User: The target is a short-chain dehydrogenase from Alphaproteobacteria: MAGRLAGKVALVTGAAQGIGAGIARAMAAEGARVVAADRNVAGCETLADEIGVEALALDVTSEDDWAAAAGHIAASHGSLSILVNNAGVELVKPMTEHSLADWRGLMAVNVDGLFLGCRTMQPLLAASGAASVVNISSIAGLVGYPDQLAYNTSKGAVRHMTKSLAIEWASHALPIRCNSIHPGCIRTPMLEMAVEGWVREGSIPADDPWAAVASLCPLNAVGSPEDIGMGAVYLGSDEARFVTGIELVIDGGWVAR

The starting binder is a nanobody: QLQLVESGGGLVQPGGSLRLSCEASGFDFDENYAAWYRQAPGKQRELVAFITRGGKTVYADSVKGRFTISRDNAKNTVYLQMNSLRPEDTAIYYCAKNEDEDTILGNLYWGKGTPVTVSS

Computed backbone of the complex, before any changes:
Amino acid sequence: MAGRLAGKVALVTGAAQGIGAGIARAMAAEGARVVAADRNVAGCETLADEIGVEALALDVTSEDDWAAAAGHIAASHGSLSILVNNAGVELVKPMTEHSLADWRGLMAVNVDGLFLGCRTMQPLLAASGAASVVNISSIAGLVGYPDQLAYNTSKGAVRHMTKSLAIEWASHALPIRCNSIHPGCIRTPMLEMAVEGWVREGSIPADDPWAAVASLCPLNAVGSPEDIGMGAVYLGSDEARFVTGIELVIDGGWVAR
Amino acid sequence: QLQLVESGGGLVQPGGSLRLSCEASGFDFDENYAAWYRQAPGKQRELVAFITRGGKTVYADSVKGRFTISRDNAKNTVYLQMNSLRPEDTAIYYCAKNEDEDTILGNLYWGKGTPVTVSS
Repeated sequence: MAGRLAGKVALVTGAAQGIGAGIARAMAAEGARVVAADRNVAGCETLADEIGVEALALDVTSEDDWAAAAGHIAASHGSLSILVNNAGVELVKPMTEHSLADWRGLMAVNVDGLFLGCRTMQPLLAASGAASVVNISSIAGLVGYPDQLAYNTSKGAVRHMTKSLAIEWASHALPIRCNSIHPGCIRTPMLEMAVEGWVREGSIPADDPWAAVASLCPLNAVGSPEDIGMGAVYLGSDEARFVTGIELVIDGGWVAR
Repeated sequence: QLQLVESGGGLVQPGGSLRLSCEASGFDFDENYAAWYRQAPGKQRELVAFITRGGKTVYADSVKGRFTISRDNAKNTVYLQMNSLRPEDTAIYYCAKNEDEDTILGNLYWGKGTPVTVSS
């Protein structure tokens, strides 16, 4: 059999670019029927044209959007095998410059969005008979970094929600596993913008800044969305049938030290 | 007493139209998601159309462009307008709503069904 996810239906949020797009590609390559969802649906439509995934507009903070997504999956596929909660936003500034509005806005996407997705999709996940929820946290959900307090807090919450859901679903005899992935430095549009800023500030050399960033990682490389995608494929597959409640760290050794 | 009462089914020729109604009592549709399902002889019940509390609509691929779900909250009624009917649309059509206002497509309350036959 060519596909590790053959016969599975997957919903990936934040799929228009970056890690979400990488996960969508990796899962489609393994035979999943992928619904690529984002509030920016144009990027999902580009993926649909390129690799044959479905595109869906979805603001993860909207209960009504989640309801419509559940209706679509029920009507088109009948059940949901894999939910990847990847949609997220960053906030980089000193703690004293976080407004309460900034804080709440970030939490609405990174935490509430995950909660709404899990609550809304639970009946469809259960209907599959063997479902997997994959929550994209960060190494910032494991260790502290300066100037991103709201983001770090939100990714710690994702980590803990993952464990709580894994145990609750098991205790209710629901066939749903739940795990988190913790990416390190992954080359995405978000990281590219950050690197440009660091060059402007003189924090890293203008001469080959990606080599400088890579040298900070024990494996001497910056990860790709595909590196995260392969972790999501494993956790979504039946190969991981005894894996629930874990943190899968994919960071080139960053937090091991 | 919760009730969902479907009406408007019947015999129609291919290419014809029908409008199904589902009147609710004992609860308000404006606080609920609503759906139409159908069950053809010898087949499992399948989702046909779904409408969210915010009015977003979703359709099975087999009926897209031909069927329209809508609701009138003042009359506490959900509708299914069925156009360009085909023999494969023959089924008993059921109105459904979510048991728990926050649970989507989990436990459902069902109507009794209204039969639709598309035949020459």

All structures and binding outcomes here are computed rather than measured.

What affinity change is expected from the binder replacement Val58Tyr?

Reply: A large predicted decrease. Val58, in CDR2, rests against the target's Ala68, Gly71 and His72. With tyrosine there, the binder cannot be placed reliably, so its new contacts are unknown. The ring may simply be too large to fit so close to the target helix.

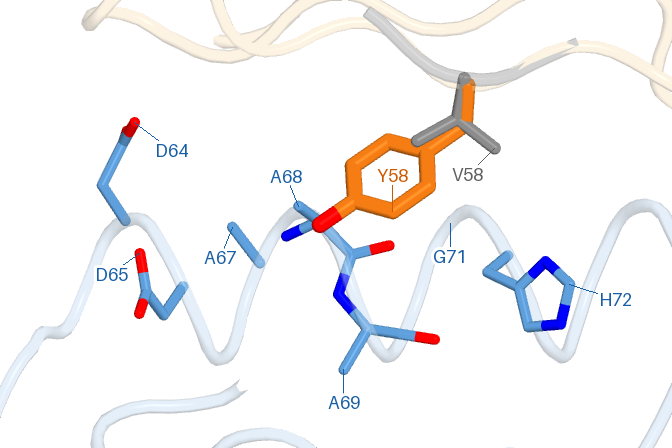
Val58Tyr is overlaid on the earlier pose near target Ala68, Gly71 and His72, with the old side chain gray, the new one orange and target residues blue. Each close-up shows one of several predicted models, with close polar atoms joined by dashes; some don't hold up in repeat predictions, and the text doesn't count them.

User: Is the effect of Lys56Gln/Val58Gln on affinity positive, negative or null?

Reply: Strongly negative, by prediction. In the starting design, CDR2's Lys56 lies along target Asp64, Asp65 and Ala68 and forms a salt bridge with Asp65. The variant removes that positive charge and makes position 58 polar. No dependable pose emerges, and the harm cannot be assigned to either replacement alone.

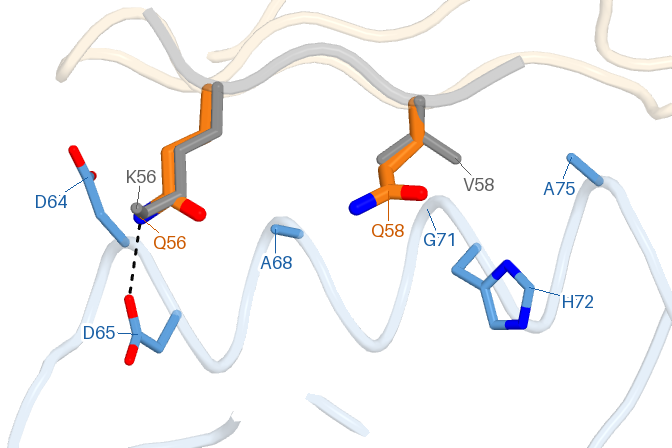
Lys56Gln/Val58Gln is shown with target Asp64, Asp65, Ala68, Gly71 and His72.

User: True or false: Ile104Asn and the incumbent, still the starting design, bind about equally.

Reply: False; the variant is predicted to bind worse. Ile104, in CDR3, touches target Ala67, Ala70 and Thr120. Asparagine keeps Thr120, reaches Pro123 and hydrogen-bonds to the backbone of Arg119, but leaves both alanines. The new polar bond apparently does not repay the lost nonpolar contact.

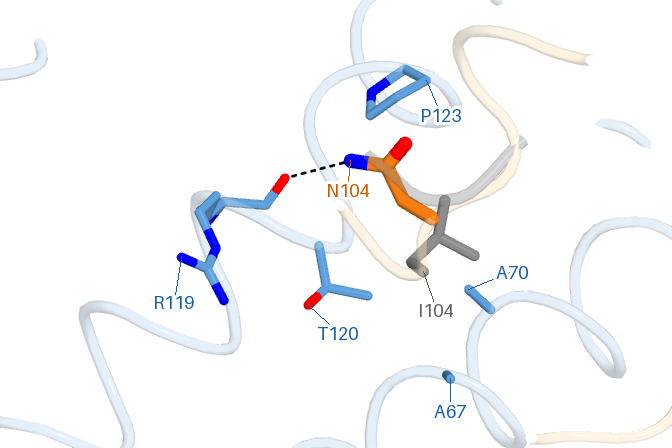
Ile104Asn is shown with target Ala67, Ala70, Arg119, Thr120 and Pro123.

User: What change should I expect from Asp102Asn?

Reply: An increase in predicted affinity, making this variant the incumbent. Asp102, in CDR3, leans on target Arg119 but sits near the similarly negative Glu63. Asparagine keeps the Arg119 contact and adds a backbone hydrogen bond with that residue. Being neutral and nearly the same shape, it probably relieves repulsion without disturbing the fit.

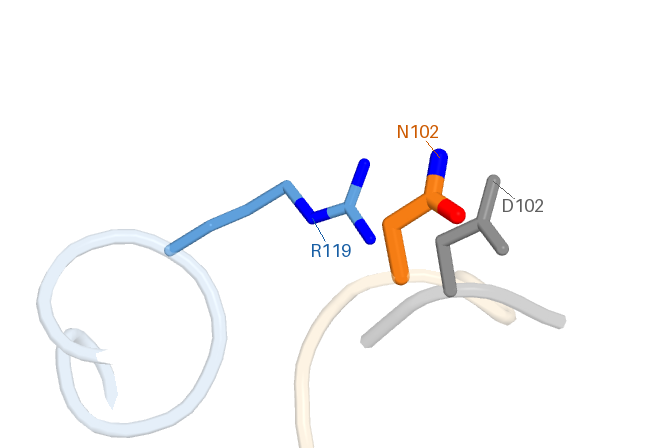
Asp102Asn is shown beside target Arg119.

User: On that background, is Ile104Leu positive, negative or null?

Reply: Negative for computed affinity, so isoleucine stays. In the incumbent, Ile104 contacts target Ala67, Ala70 and Thr120, and its backbone hydrogen-bonds to that of Thr120. Leucine still touches Ala67 and Thr120 but loses Ala70 and the bond. Both side chains are hydrophobic, which suggests that shape matters here.

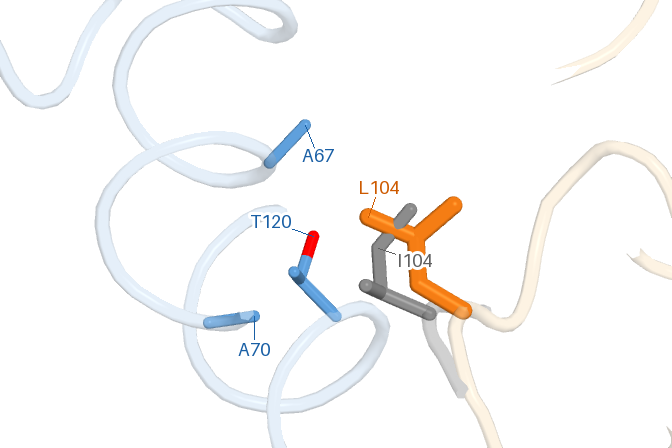
Ile104Leu is shown with target Ala67, Ala70 and Thr120.

User: Thr103Tyr binds about as well as the incumbent. True or false?

Reply: False; its modelled binding is weaker. Thr103, in CDR3, touches target Pro123, and tyrosine extends this to Gln122. Meanwhile, the contact with target Ala70 passes from the binder's Ile104 to its Leu105. The ring may force an unfavorable loop adjustment, though the contacts give no clear cause.

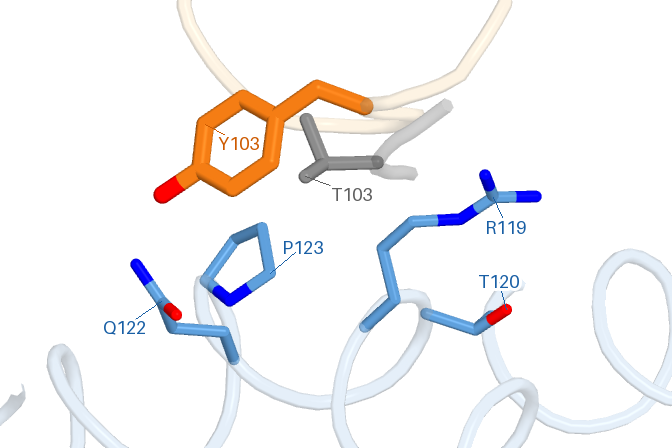
Thr103Tyr is shown with target Arg119, Thr120, Gln122 and Pro123.

User: How is affinity expected to change with Ile104Pro?

Reply: It is predicted to rise, and Pro104 joins Asn102 in the incumbent. Proline keeps target Ala67 and Thr120 while giving up Ala70 and the backbone hydrogen bond, just as leucine does. Here, however, the binder's Leu105 takes over Ala70. That handover also occurs with Thr103Tyr, so it is unlikely to be the whole explanation. Proline restricts the backbone and may hold CDR3 in a suitable shape.

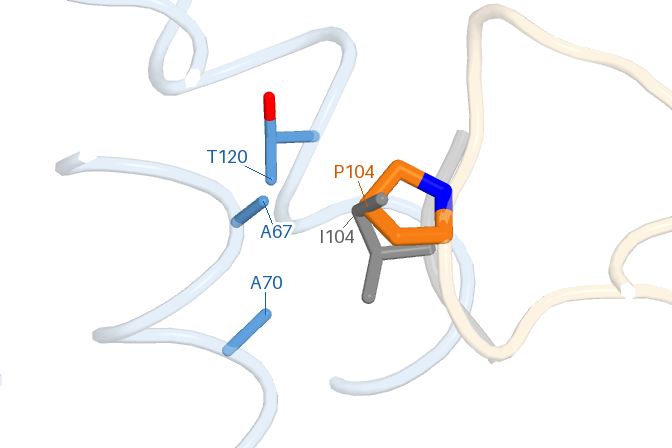
Ile104Pro is shown with target Ala67, Ala70 and Thr120.

User: Does Gly106Gln have a positive, negative or null effect?

Reply: A negative one on predicted affinity. Gly106, in CDR3, only grazes target Pro123. Glutamine settles against that proline, and the binder's Thr103 gains contact with it too. These gains do not explain the decline; perhaps the loop needs the backbone freedom of glycine.

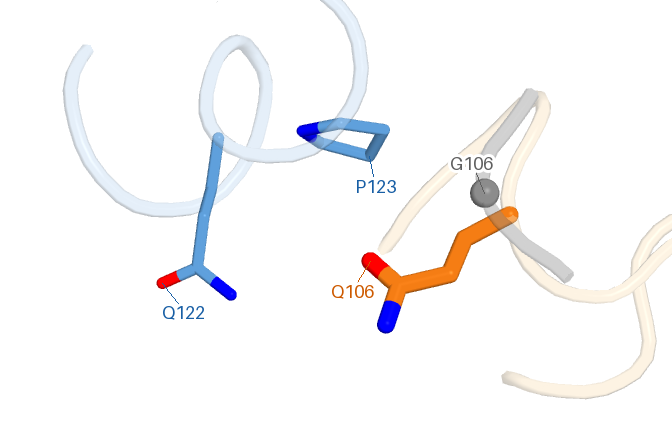
Gly106Gln is shown with target Gln122 and Pro123.

User: Is it true that Asn102Asp/Thr103Asp and the incumbent bind about equally?

Reply: No; the variant is predicted to bind far worse. Asn102 rests on target Arg119, and aspartate adds a salt bridge and a backbone hydrogen bond there, but it also returns a negative charge to the vicinity of target Glu63. Position 103 only brushes Arg119 and Pro123, before and after. The binder's Arg53 gains a salt bridge with Glu63 as well.

Repulsion may outweigh these new bonds, in keeping with the earlier result at position 102, although the share of each aspartate cannot be separated.

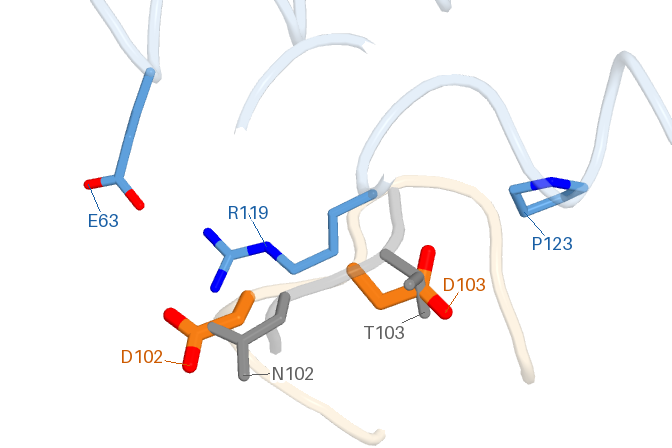
Asn102Asp/Thr103Asp is shown with target Glu63, Arg119 and Pro123.

User: What is the expected affinity change for Phe50Thr?

Reply: A large computed decrease. Phe50, in CDR2, lies over target Gly71, which threonine hardly reaches. Glycine has no side chain and leaves a flat patch on the helix that an aromatic ring can cover. Losing that cover is the likely cost, even though the salt bridge from binder Arg53 to target Glu63 appears again.

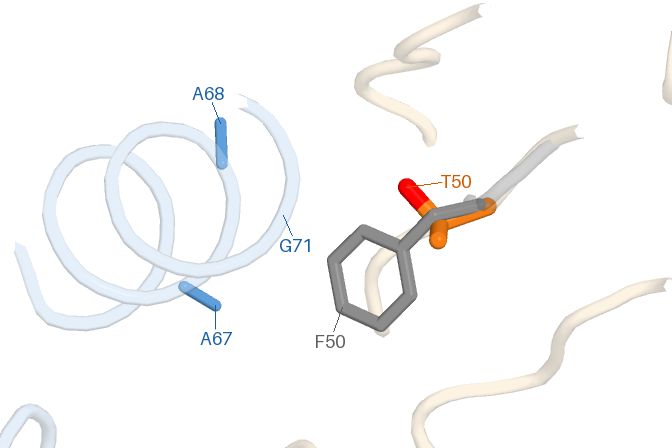
Phe50Thr is shown with target Ala67, Ala68 and Gly71.

User: Is Val58His positive, negative or null for affinity?

Reply: Strongly negative in the prediction. Histidine keeps valine's contacts with target Gly71 and His72 but loses Ala68. The binder moves on the target, and its Lys56 no longer lies against Asp64 and Asp65. Together with the tyrosine result, this suggests a tight space where a larger residue disrupts its neighbors too.

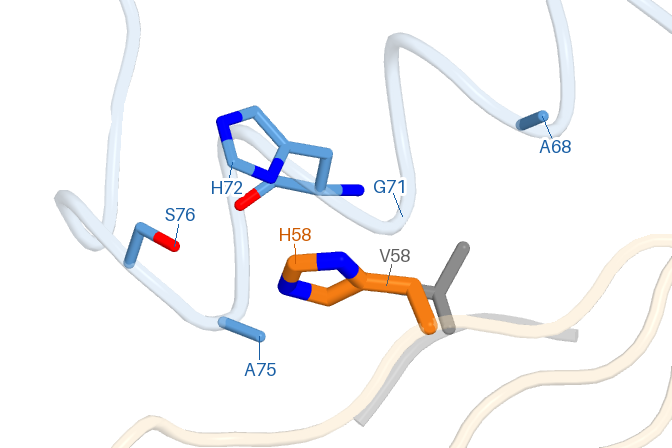
Val58His is shown with target Ala68, Gly71, His72 and Ala75.

User: True or false: Phe50Arg leaves binding about where it is.

Reply: False; predicted binding is far weaker. The ring over target Gly71 is gone, and the complex is too uncertain to say what arginine touches. A flexible, charged side chain is plausibly a poor substitute on this flat patch. With threonine also faring badly, the position seems to prefer a broad nonpolar surface.

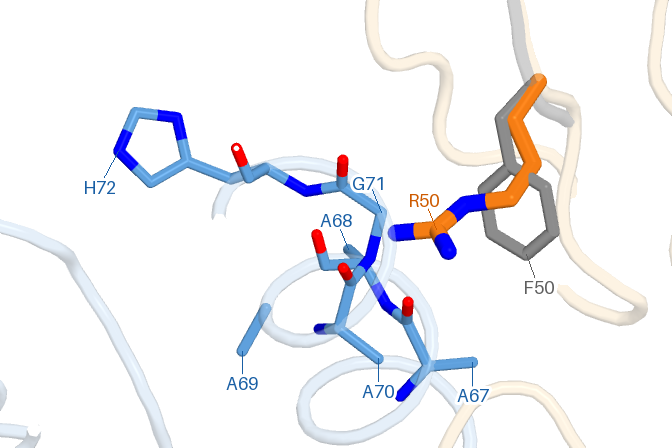
Phe50Arg is overlaid on the earlier pose near target Ala67, Ala68, Gly71 and His72.

User: What change is expected with Lys56His?

Reply: A large drop in modelled affinity. Lysine spans target Asp64, Asp65 and Ala68, whereas histidine touches only Ala68. Shorter and mostly uncharged at neutral pH, it makes no salt bridge with Asp65. Both reach and charge probably count beside these acidic residues.

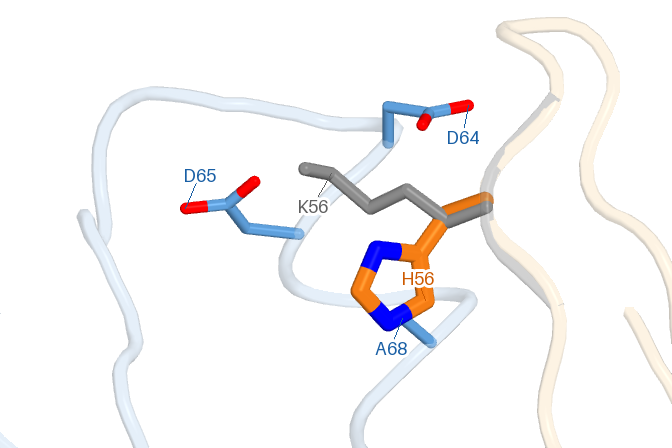
Lys56His is shown with target Asp64, Asp65 and Ala68.

User: Is the effect of Tyr33Asn/Leu105Phe positive, negative or null?

Reply: Positive for predicted affinity, and both replacements enter the incumbent. In CDR3, Leu105 touches only target Ala70, while phenylalanine spreads across Ala70, Gly71, Ala74 and Leu124. In CDR1, Tyr33 rests on target Ala67, which asparagine scarcely reaches, and the binder's Pro104 leaves that alanine too.

Elsewhere, binder Arg53 gains a salt bridge with target Glu63, Asn102 a hydrogen bond to Arg119, and Thr103 a contact with Pro123. The wider nonpolar coverage by phenylalanine is a plausible contributor, but neither replacement is tested alone, so the credit belongs to the pair.

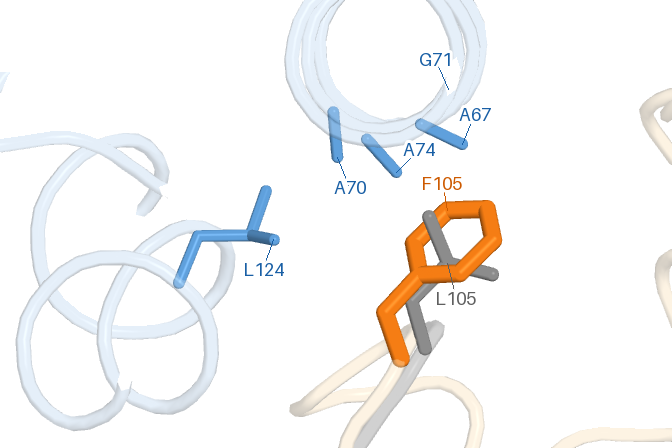
Leu105Phe is shown with target Ala67, Ala70, Gly71, Ala74 and Leu124.

User: Which design is best overall, and what does this target want from a binder?

Reply: The best is Tyr33Asn/Asp102Asn/Ile104Pro/Leu105Phe, predicted to bind far better than the start, with a confidently modelled interface. Its sequence is: QLQLVESGGGLVQPGGSLRLSCEASGFDFDENNAAWYRQAPGKQRELVAFITRGGKTVYADSVKGRFTISRDNAKNTVYLQMNSLRPEDTAIYYCAKNEDENTPFGNLYWGKGTPVTVSS

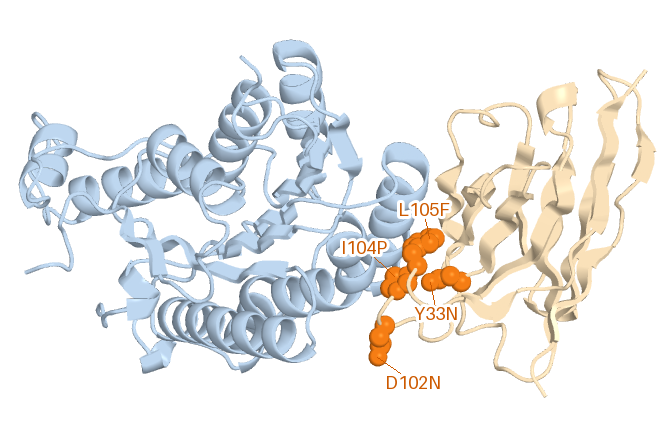
The final complex is shown with the target pale blue, the binder pale orange and side chains that differ from the start as orange spheres.

The predictions favor a binder that fits closely over a helical surface rich in alanine and glycine and complements the charges at its edge. CDR2 carries much of the interface, with an aromatic ring at 50, a compact nonpolar residue at 58 and a long, positive side chain at 56. Binder Thr52 and the Gly54 backbone hydrogen-bond to target Asp64, Arg53 pairs with Glu63, and framework Leu47 covers Ala74 and Ala75, though no variant tests those positions.

In CDR3, the predictions favor neutral asparagine at 102, threonine at 103, proline at 104 and glycine at 106, along with phenylalanine at 105 when paired with asparagine at 33. They argue against bulky rings at 58, a small or charged residue at 50, loss of the lysine at 56, and acidic residues near target Glu63. They also discourage tyrosine at 103 and glutamine at 106, where added contact comes with weaker predicted binding.